Mutating an antibody Fv against ribonuclease P protein

The target is the protein component of ribonuclease P, the enzyme that trims precursor tRNAs, from Leuconostoc mesenteroides subsp. mesenteroides. The site spans helices, strands and loops, combining hydrophobic side chains with several lysines and arginines.

Target sequence: MRKTFRIKKPEEFQHVFNKHRSVANKYFIVYQMDKPEQKHFRVGLSVSKKVGKAHERVWVKRRIRQSLLELKPELPQELDLLVIARPAAAHRSQKFLKNQMIHVLKLAKILKEENE

Starting Fv sequence: VH: QVQLVQSGAEVKKPGSSVKVSCKASGGSFEDYTISWVRQAPGQGLEYLGEVLPLIGMKNYNKKFKGRVTITADKSTSTAYMELSSLRSEDTAVYYCARNDMITEGSLEPPDYWGQGTMVTVSS VL: DVVMTQSPLSLPVTLGQPASISCRSSQSLLDSQGDNQLNWFQQRPGQSPRRLIYKASNRASGVPDRFSGSGSGTDFTLKISRVEAEDVGVYYCMQYYDSPITFGQGTKLEIK

Folding the sequences together gives this model.
């Protein structure tokens, strides 16, 4: 995932958190903030220290980024996301984490339901 | 069942500080925000701020920024609110509250409240 | 800050009669997903607040169906279809749309 899709500044993380627009499943908490006129979505990542050691947390971050890259065509562009990995996300396969990412993004109404 | 138990009443002098604790039991602690709300005698509710213990993310009401410090200790499932430079108008009941998830879905506004902690500021 | 204005501030009601409380926000509380981030709380004398309604119209768990919420954007209403003695207390609206979280002034419901 290119750096232009990443939220790096602490104040920008804080802005998304302050909007209180959050949804969770067992594996992820997702905060969202509307960004009118933004060209593409951006994502900030945080991983619970209970997921494991530094390399284990980096591993989970990589899986989240890969999942969002694969979902990129379906994501709205005028959006900032804060994705927080909960301890249950530890030691899960790429496929499992992607499925759980799809689930939580549908709960957040960021991805469309397939009920039509 | 989630319970929030707060520390006992305090009497403080102007210019001092107070630190109120909020211990959570009966459920997950770190995954939910703990909010702090106060109520002066005969007055309405006023938000102070909140913390998400999982990552230490905080939000403060700018009215109190610089005087309010909100923290969480995950090892004891306890949140804290410290108010410094106390004034007589800070006399109030201080509540902690935890947000709620109705199902796996939205994290809704607080629905689990502590019993309140009376803080009296007098000379 | 989003200013929340309640009306009336005092509401004497005869037992068994309906009650209605209005809440107005200084800006729209309707988010991009179609949810109104407006909540109602009840505070009985000597007790902590209790959530009644979230997202303008959804009753919280354990809240009787005589309580209902409606409205969208900037104007919201809490209704009690038949007031009971246990409904005495102060009612607050609260916006959860933007930081800081803000409350209305409160409406004191009393039995006359």
């Amino acid at each position: 995932m290119r750096k232009t899709f990443r939220i790096k500044k602490p104040e920008e993380f804080q802005h998304v958190f302050n909007k209180h627009r959050s949804v969770a499943n067992k594996y992820f908490i997702v905060y969202q903030m509307d960004k009118p006129e933004q060209k593409h979505f951006r994502v900030g990542l945080s991983v619970s220290k209970k997921v494991g050691k530094a390399h284990e947390r980096v591993w989970v971050k990589r899986r989240i980024r890969q999942s969002l890259l694969e979902l990129k065509p379906e994501l709205p562009q005028e959006l900032d996301l804060l994705v927080i990995a909960r301890p249950a996300a530890a030691h899960r396969s790429q496929k499992f984490l992607k499925n759980q990412m799809i689930h939580v993004l549908k709960l957040a109404k960021i991805l469309k339901e397939e009920n039509e | 069942q989630v319970q929030l138990v707060q520390s006992g009443a305090e009497v403080k002098k102007p210019g001092s500080s107070v630190k109120v604790s909020c211990k959570a039991s009966g459920g997950s602690f770190e995954d939910y925000t703990i909010s702090w709300v106060r109520q002066a005698p005969g007055q309405g509710l006023e938000y102070l701020g909140e913390v998400l213990p999982l990552i230490g993310m905080k939000n403060y009401n700018k009215k109190f920024k610089g005087r309010v410090t909100i923290t969480a200790d995950k090892s004891t499932s306890t949140a804290y609110m410290e108010l410094s430079s106390l004034r007589s108008e800070d006399t109030a009941v201080y509540y902690c509250a935890r947000n709620d998830m109705i199902t796996e879905g939205s994290l809704e506004p607080p629905d689990y409240w502590g019993q309140g902690t009376m803080v009296t500021v007098s000379s | 800050d989003v200013v929340m204005t309640q009306s009336p501030l005092s509401l004497p009601v005869t037992l068994g009669q309906p009650a209605s409380i209005s809440c107005r926000s200084s800006q729209s509380l309707l988010d991009s997903q179609g949810d109104n981030q407006l909540n109602w709380f009840q505070q009985r004398p000597g007790q902590s607040p209790r959530r009644l309604i979230y997202k303008a119209s959804n009753r919280a768990s354990g809240v009787p169906d005589r309580f209902s919420g409606s409205g969208s954007g900037t104007d919201f209403t809490l209704k009690i279809s038949r007031v009971e003695a246990e409904d005495v207390g102060v009612y607050y609206c609260m916006q959860y749309y933007d930081s800081p979280i803000t409350f209305g002034q409160g409406t004191k419901l009393e039995i006359k």

Numbering is sequential along each chain. Antibody residues are marked VH or VL, and unmarked residues belong to the target. Every structure here is predicted, and every binding outcome is inferred from those models without measurement.

At the outset, the CDR-H2 residues VH Leu52, VH Leu54, VH Ile55 and VH Met57 cover a patch that includes Phe13, Phe17, Tyr31 and Ile84. VH Glu50 hydrogen-bonds to His20, while other acidic residues pair with Lys19, Arg21, Lys50 and Arg86. Each candidate is compared with the parent sequence, the best design up to that point.

1. VH Asn59Arg + VL Asp31Ile + VL Asp35Pro leaves predicted affinity about the same. The arginine keeps contact with Phe17, bonds to its backbone and reaches His20. Meanwhile VL Ile31 cannot form the salt bridge to Arg21, and VL Gln33 loses its hydrogen bonds, so gains and losses may cancel.

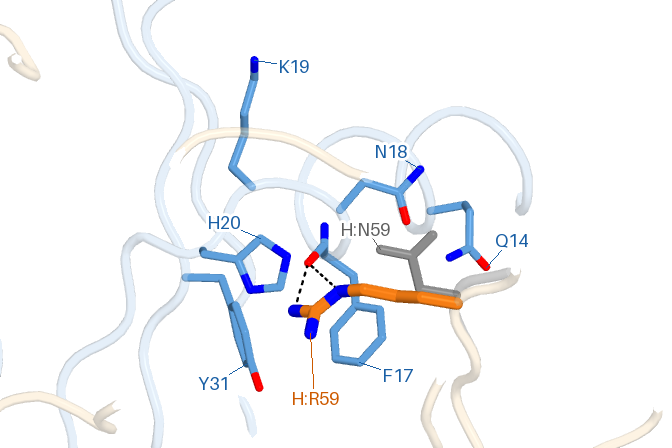
VH Asn59Arg near Phe17 and His20, with the old side chain gray, the new one orange and target residues blue. Throughout, dashed lines are the polar contacts of just the one model drawn; the text goes by what most predictions agree on, which may be fewer bonds.

2. VH Glu50Thr + VH Ile55Asn + VH Lys58Ala is computed to be unfavorable. Threonine loses the hydrogen bond to His20, and asparagine gives up most of the packing against Ser46 and Ile84. Either loss could be responsible, whereas alanine preserves the backbone bond to Gln14.

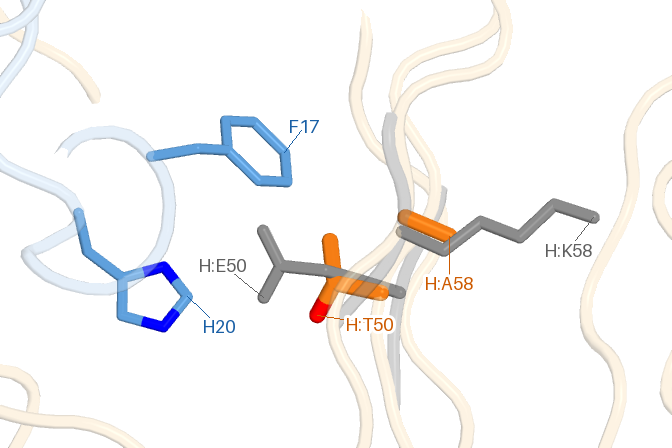
VH Glu50Thr and VH Lys58Ala, shown with Phe17 and His20.

3. With VH Glu50Asp + VH Leu54Ser, predicted affinity decreases sharply. Aspartate keeps the charge but appears too short to bond to His20. Serine only grazes Ile84, where leucine rests against both that residue and Ser48. The two costs cannot be separated.

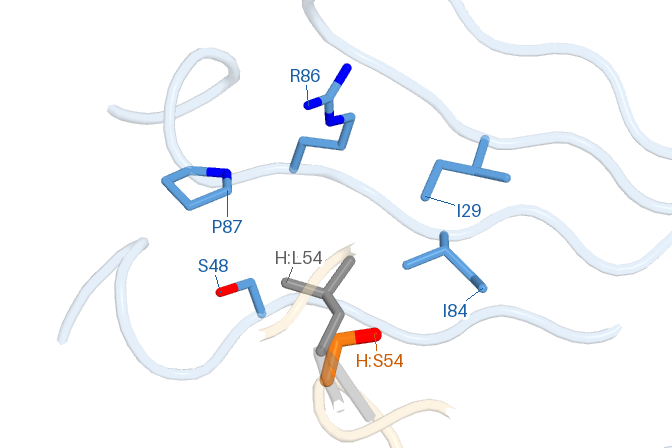
VH Leu54Ser beside Ser48 and Ile84.

4. VH Leu54Phe alone is predicted to diminish binding. The ring retains Ser48 and Ile84 and adds Ser46 and Val47. Broader contact does not explain a loss, although a bulky, flat ring may fit this surface less comfortably than an aliphatic chain.

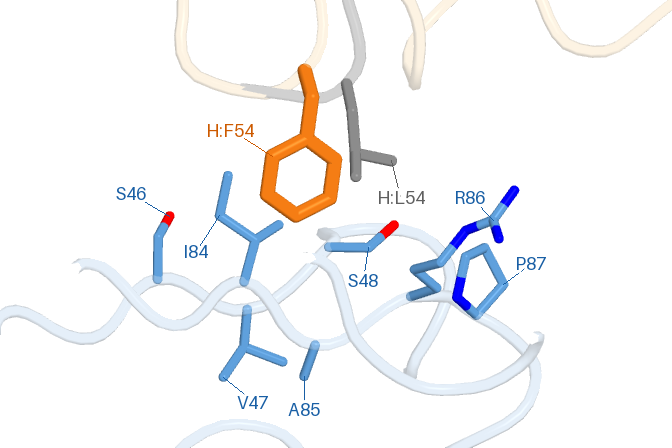
VH Leu54Phe among Ser46, Val47, Ser48 and Ile84.

5. VH Asn59Thr is computed to be neutral. Packing against Phe17 gives way to hydrogen bonds with Gln14 and Asn18 on the same helix, apparently an even exchange.

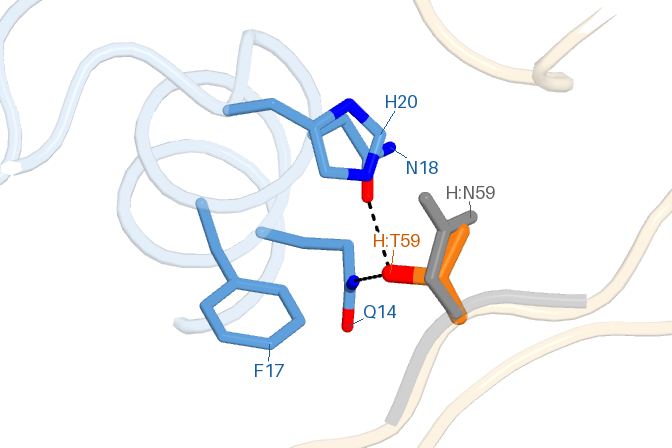
VH Asn59Thr with Gln14, Phe17 and Asn18.

6. VL Gln33Asn makes little difference to predicted affinity. The shorter amide bonds to Arg21 in place of Gln32, and it still reaches Lys109 and the backbone of Ala108. Either amide seems able to find partners here.

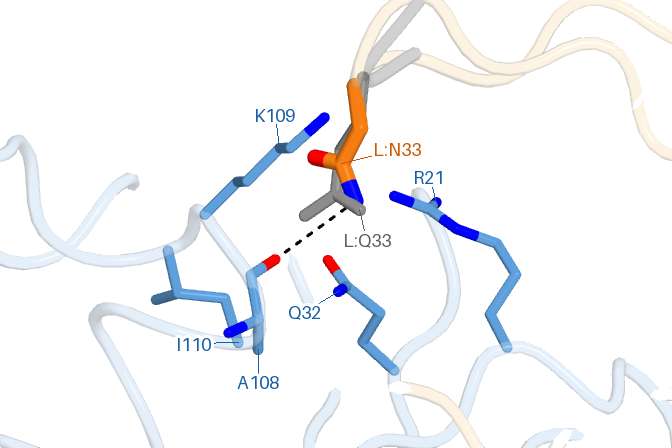
VL Gln33Asn with Arg21, Gln32, Ala108 and Lys109.

7. For VH Lys58His + VL Ser32Asn, predicted affinity decreases. Histidine keeps the backbone bond to Gln14, and asparagine keeps the hydrogen bond to Asp34 while adding packing against it. These contacts offer no clear cause.

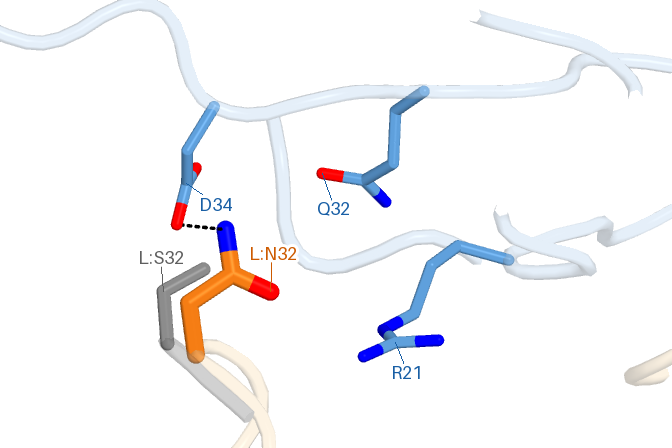
VL Ser32Asn near Gln32 and Asp34.

8. VL Tyr97Asp + VL Asp98Thr is predicted to boost binding, and both mutations enter the parent sequence. The salt bridge to Lys19 moves one position along CDR-L3, to where tyrosine made only slight contact, and the threonine touches the target lightly. VL Gln33 also gains a bond to the Lys109 backbone. The carboxylate may be better placed, though neither mutation is tested alone.

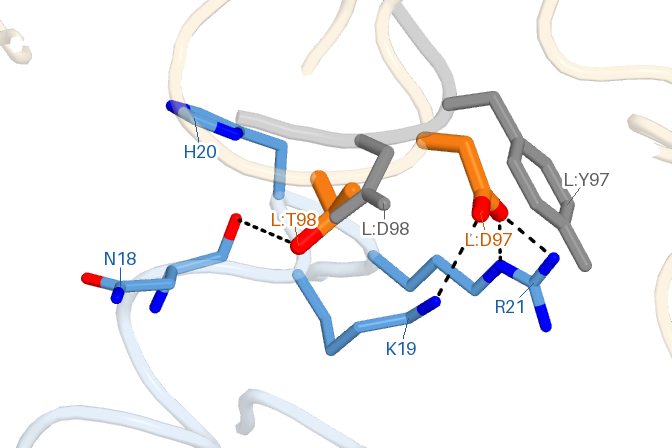
VL Tyr97Asp + VL Asp98Thr beside Asn18, Lys19 and His20.

9. VL Gln37Tyr is computed to be favorable and is carried forward. Glutamine scarcely reaches Arg21, whereas tyrosine lies against it and forms a hydrogen bond. Elsewhere, VH Glu104 gains a salt bridge to Arg86 and VH Leu107 releases Ser22, so the benefit need not be purely local.

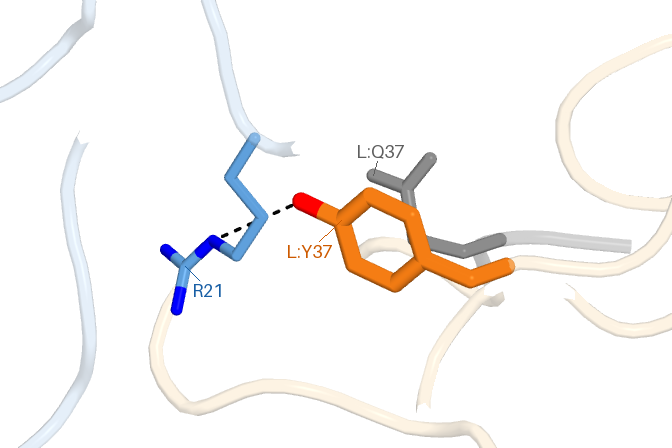
VL Gln37Tyr next to Arg21.

10. VH Leu52Asp + VL Asp35Glu is predicted to diminish binding greatly. The glutamate preserves a salt bridge to Lys109. VH Asp52 still lies against Phe17, but placing a carboxylate on a hydrophobic surface probably carries a heavy desolvation cost. The bridge from VH Glu104 to Arg86 also disappears.

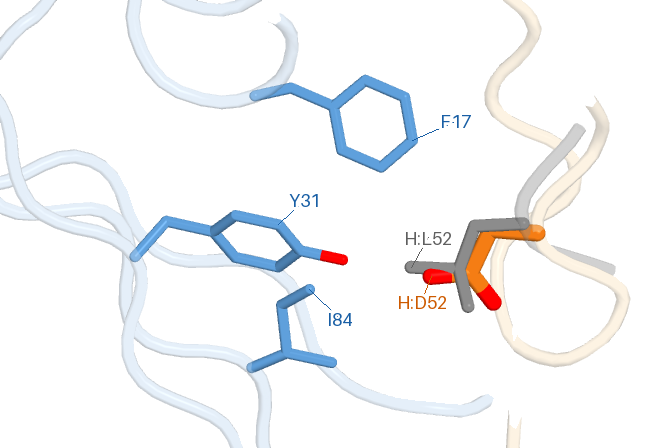
VH Leu52Asp with Phe17, Tyr31 and Ile84.

11. With VH Glu30Asp + VH Leu54Ile + VH Gly56Asp, predicted affinity increases, and all three join the parent sequence. Leucine's packing has by now narrowed to Ser48, while isoleucine engages Ile29, Ser48, Ile84 and Arg86. VH Asp30 keeps the bridge to Lys50, and VH Asp56 makes no lasting contact. A better fit of the beta-branched side chain is plausible, but its contribution is not isolated.

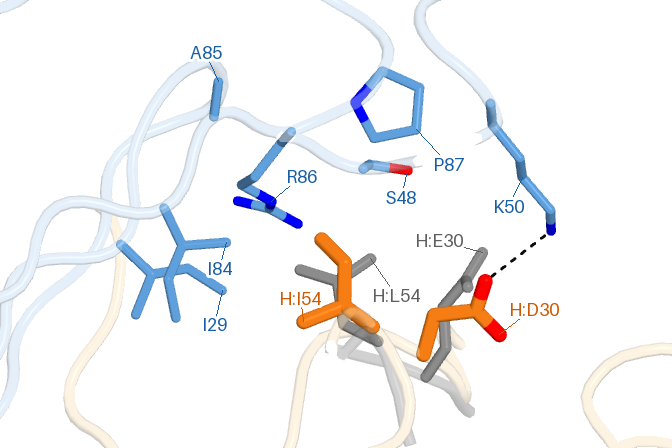
VH Leu54Ile and VH Glu30Asp with Ile29, Ser48, Lys50, Ile84 and Arg86.

12. VH Glu50Asn + VH Ile54Phe + VH Asn59His is computed to be strongly unfavorable. Asparagine loses the bond to His20 and most of the packing there and at Phe17. Phenylalanine loses Arg86, and histidine merely rests against Asn18, giving up a hydrogen bond to it and contact with Phe17. The result echoes candidates 2 to 4.

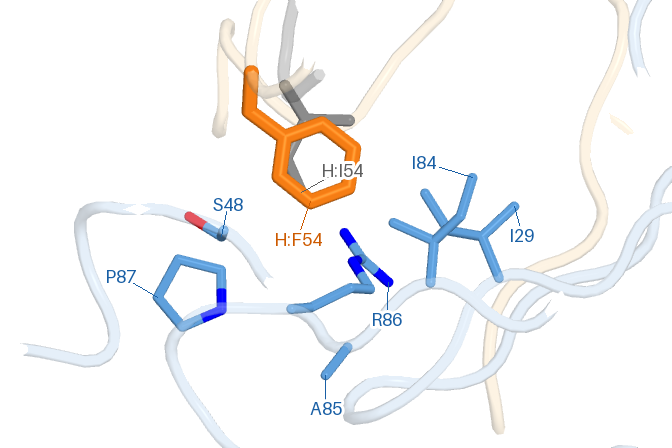
VH Ile54Phe among Ile29, Ser48, Ile84 and Arg86.

13. After VH Glu104Met, predicted affinity holds steady. A hydrogen bond to the Lys26 backbone is replaced by packing against Ala24 and Arg86, suggesting that this CDR-H3 position does not require a charge.

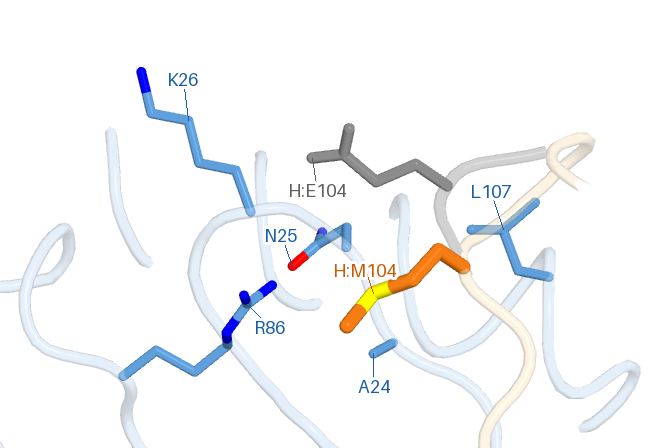
VH Glu104Met near Ala24, Lys26 and Arg86.

14. VL Tyr37Ala is computed to be roughly neutral, and the parent sequence keeps tyrosine. Alanine loses the contacts with Arg21, while VH Ile55 gains packing against Ser46 and VL Tyr96 against His20. Those gains may compensate, or the tyrosine's contacts may matter less than candidate 9 suggests.

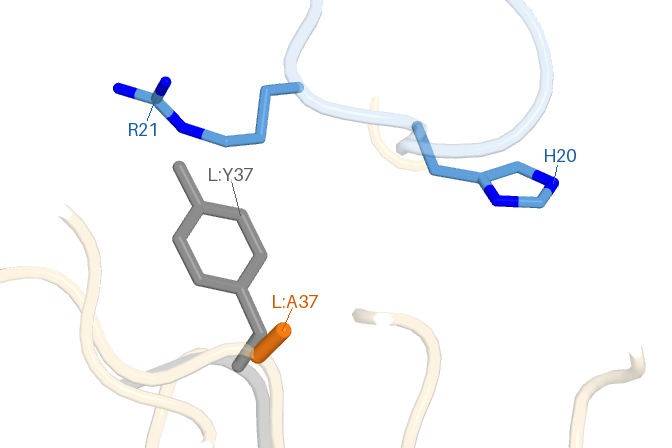
VL Tyr37Ala with His20 and Arg21.

15. VH Lys58Met + VL Tyr96Thr is predicted to diminish binding. The backbone bond to Gln14 persists, and threonine, like tyrosine, only brushes Lys19 and His20. VH Ile54 loses contact with Ile29, but the mutated positions themselves reveal no cause.

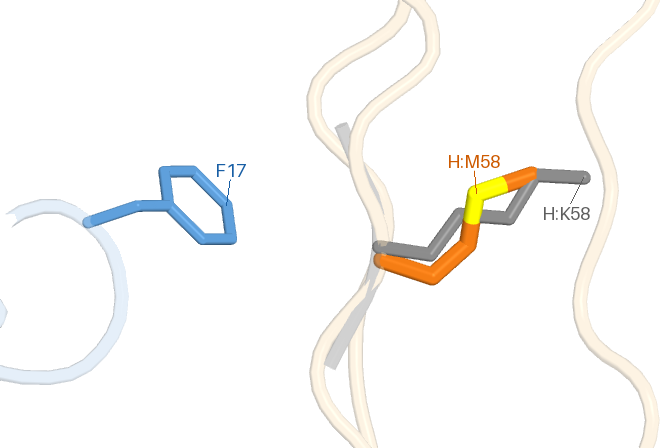
VH Lys58Met, shown with Phe17.

16. For VH Leu52Phe + VH Thr103Ser + VL Tyr96Arg, predicted affinity decreases steeply. Phenylalanine adds Ile84 to the contacts with Phe17 and Tyr31, serine loses a marginal contact with Ala24, and arginine settles against His20. VH Ile54 again loses Ile29. Crowding by the ring or a positive charge near Lys19 could contribute, though the contacts establish neither.

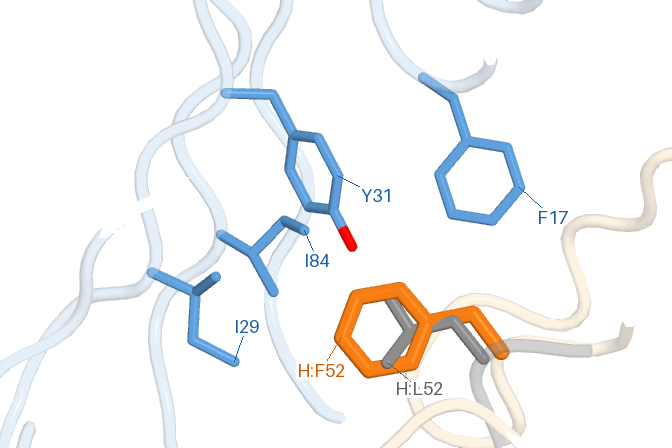
VH Leu52Phe among Phe17, Ile29, Tyr31 and Ile84.

The best design overall is candidate 11, which carries VH Glu30Asp + VH Leu54Ile + VH Gly56Asp + VL Gln37Tyr + VL Tyr97Asp + VL Asp98Thr. Its predicted affinity is far above that of the starting Fv, and its interface is modelled with confidence.

Final Fv sequence: VH: QVQLVQSGAEVKKPGSSVKVSCKASGGSFDDYTISWVRQAPGQGLEYLGEVLPIIDMKNYNKKFKGRVTITADKSTSTAYMELSSLRSEDTAVYYCARNDMITEGSLEPPDYWGQGTMVTVSS VL: DVVMTQSPLSLPVTLGQPASISCRSSQSLLDSQGDNYLNWFQQRPGQSPRRLIYKASNRASGVPDRFSGSGSGTDFTLKISRVEAEDVGVYYCMQYDTSPITFGQGTKLEIK

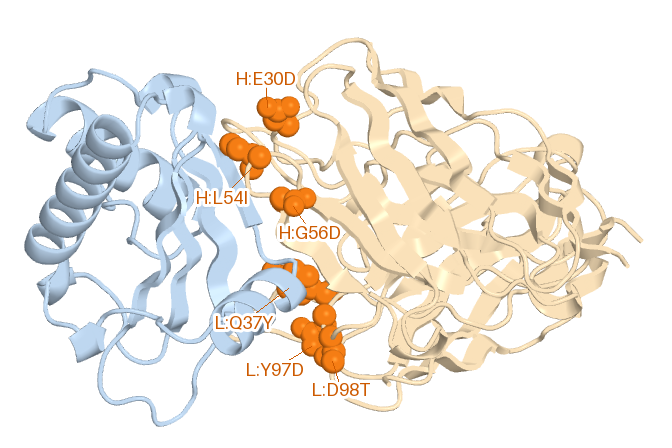
The final complex, with the target pale blue, the Fv pale orange and side chains that differ from the start as orange spheres.

Against this target, the predictions favor a CDR-H2 that lays medium-sized aliphatic side chains over Phe13, Phe17, Ile29, Tyr31 and Ile84, as VH Leu52, VH Ile54, VH Ile55 and VH Met57 do. Beside them, VH Glu50 has the reach to bond to His20, and every candidate replacing it fares worse, always alongside other mutations. The basic residues around this patch are met by carboxylates: VH Asp30 at Lys50, VH Asp31 at Arg86, VL Asp31 at Arg21, VL Asp35 at Lys109 and VL Asp97 at Lys19.

Tyrosine is favored over glutamine at VL 37, although alanine later serves about as well, and VH 59, VH 104 and VL 33 also tolerate alternatives. The predictions argue against phenylalanine at VH 54 and, on the weaker evidence of combined mutations, against an aromatic ring at VH 52 or small polar or charged residues on the hydrophobic patch. VH Lys58 and VL Tyr96 are safer retained, since all candidates altering them lose predicted affinity, even though their contacts do not show why.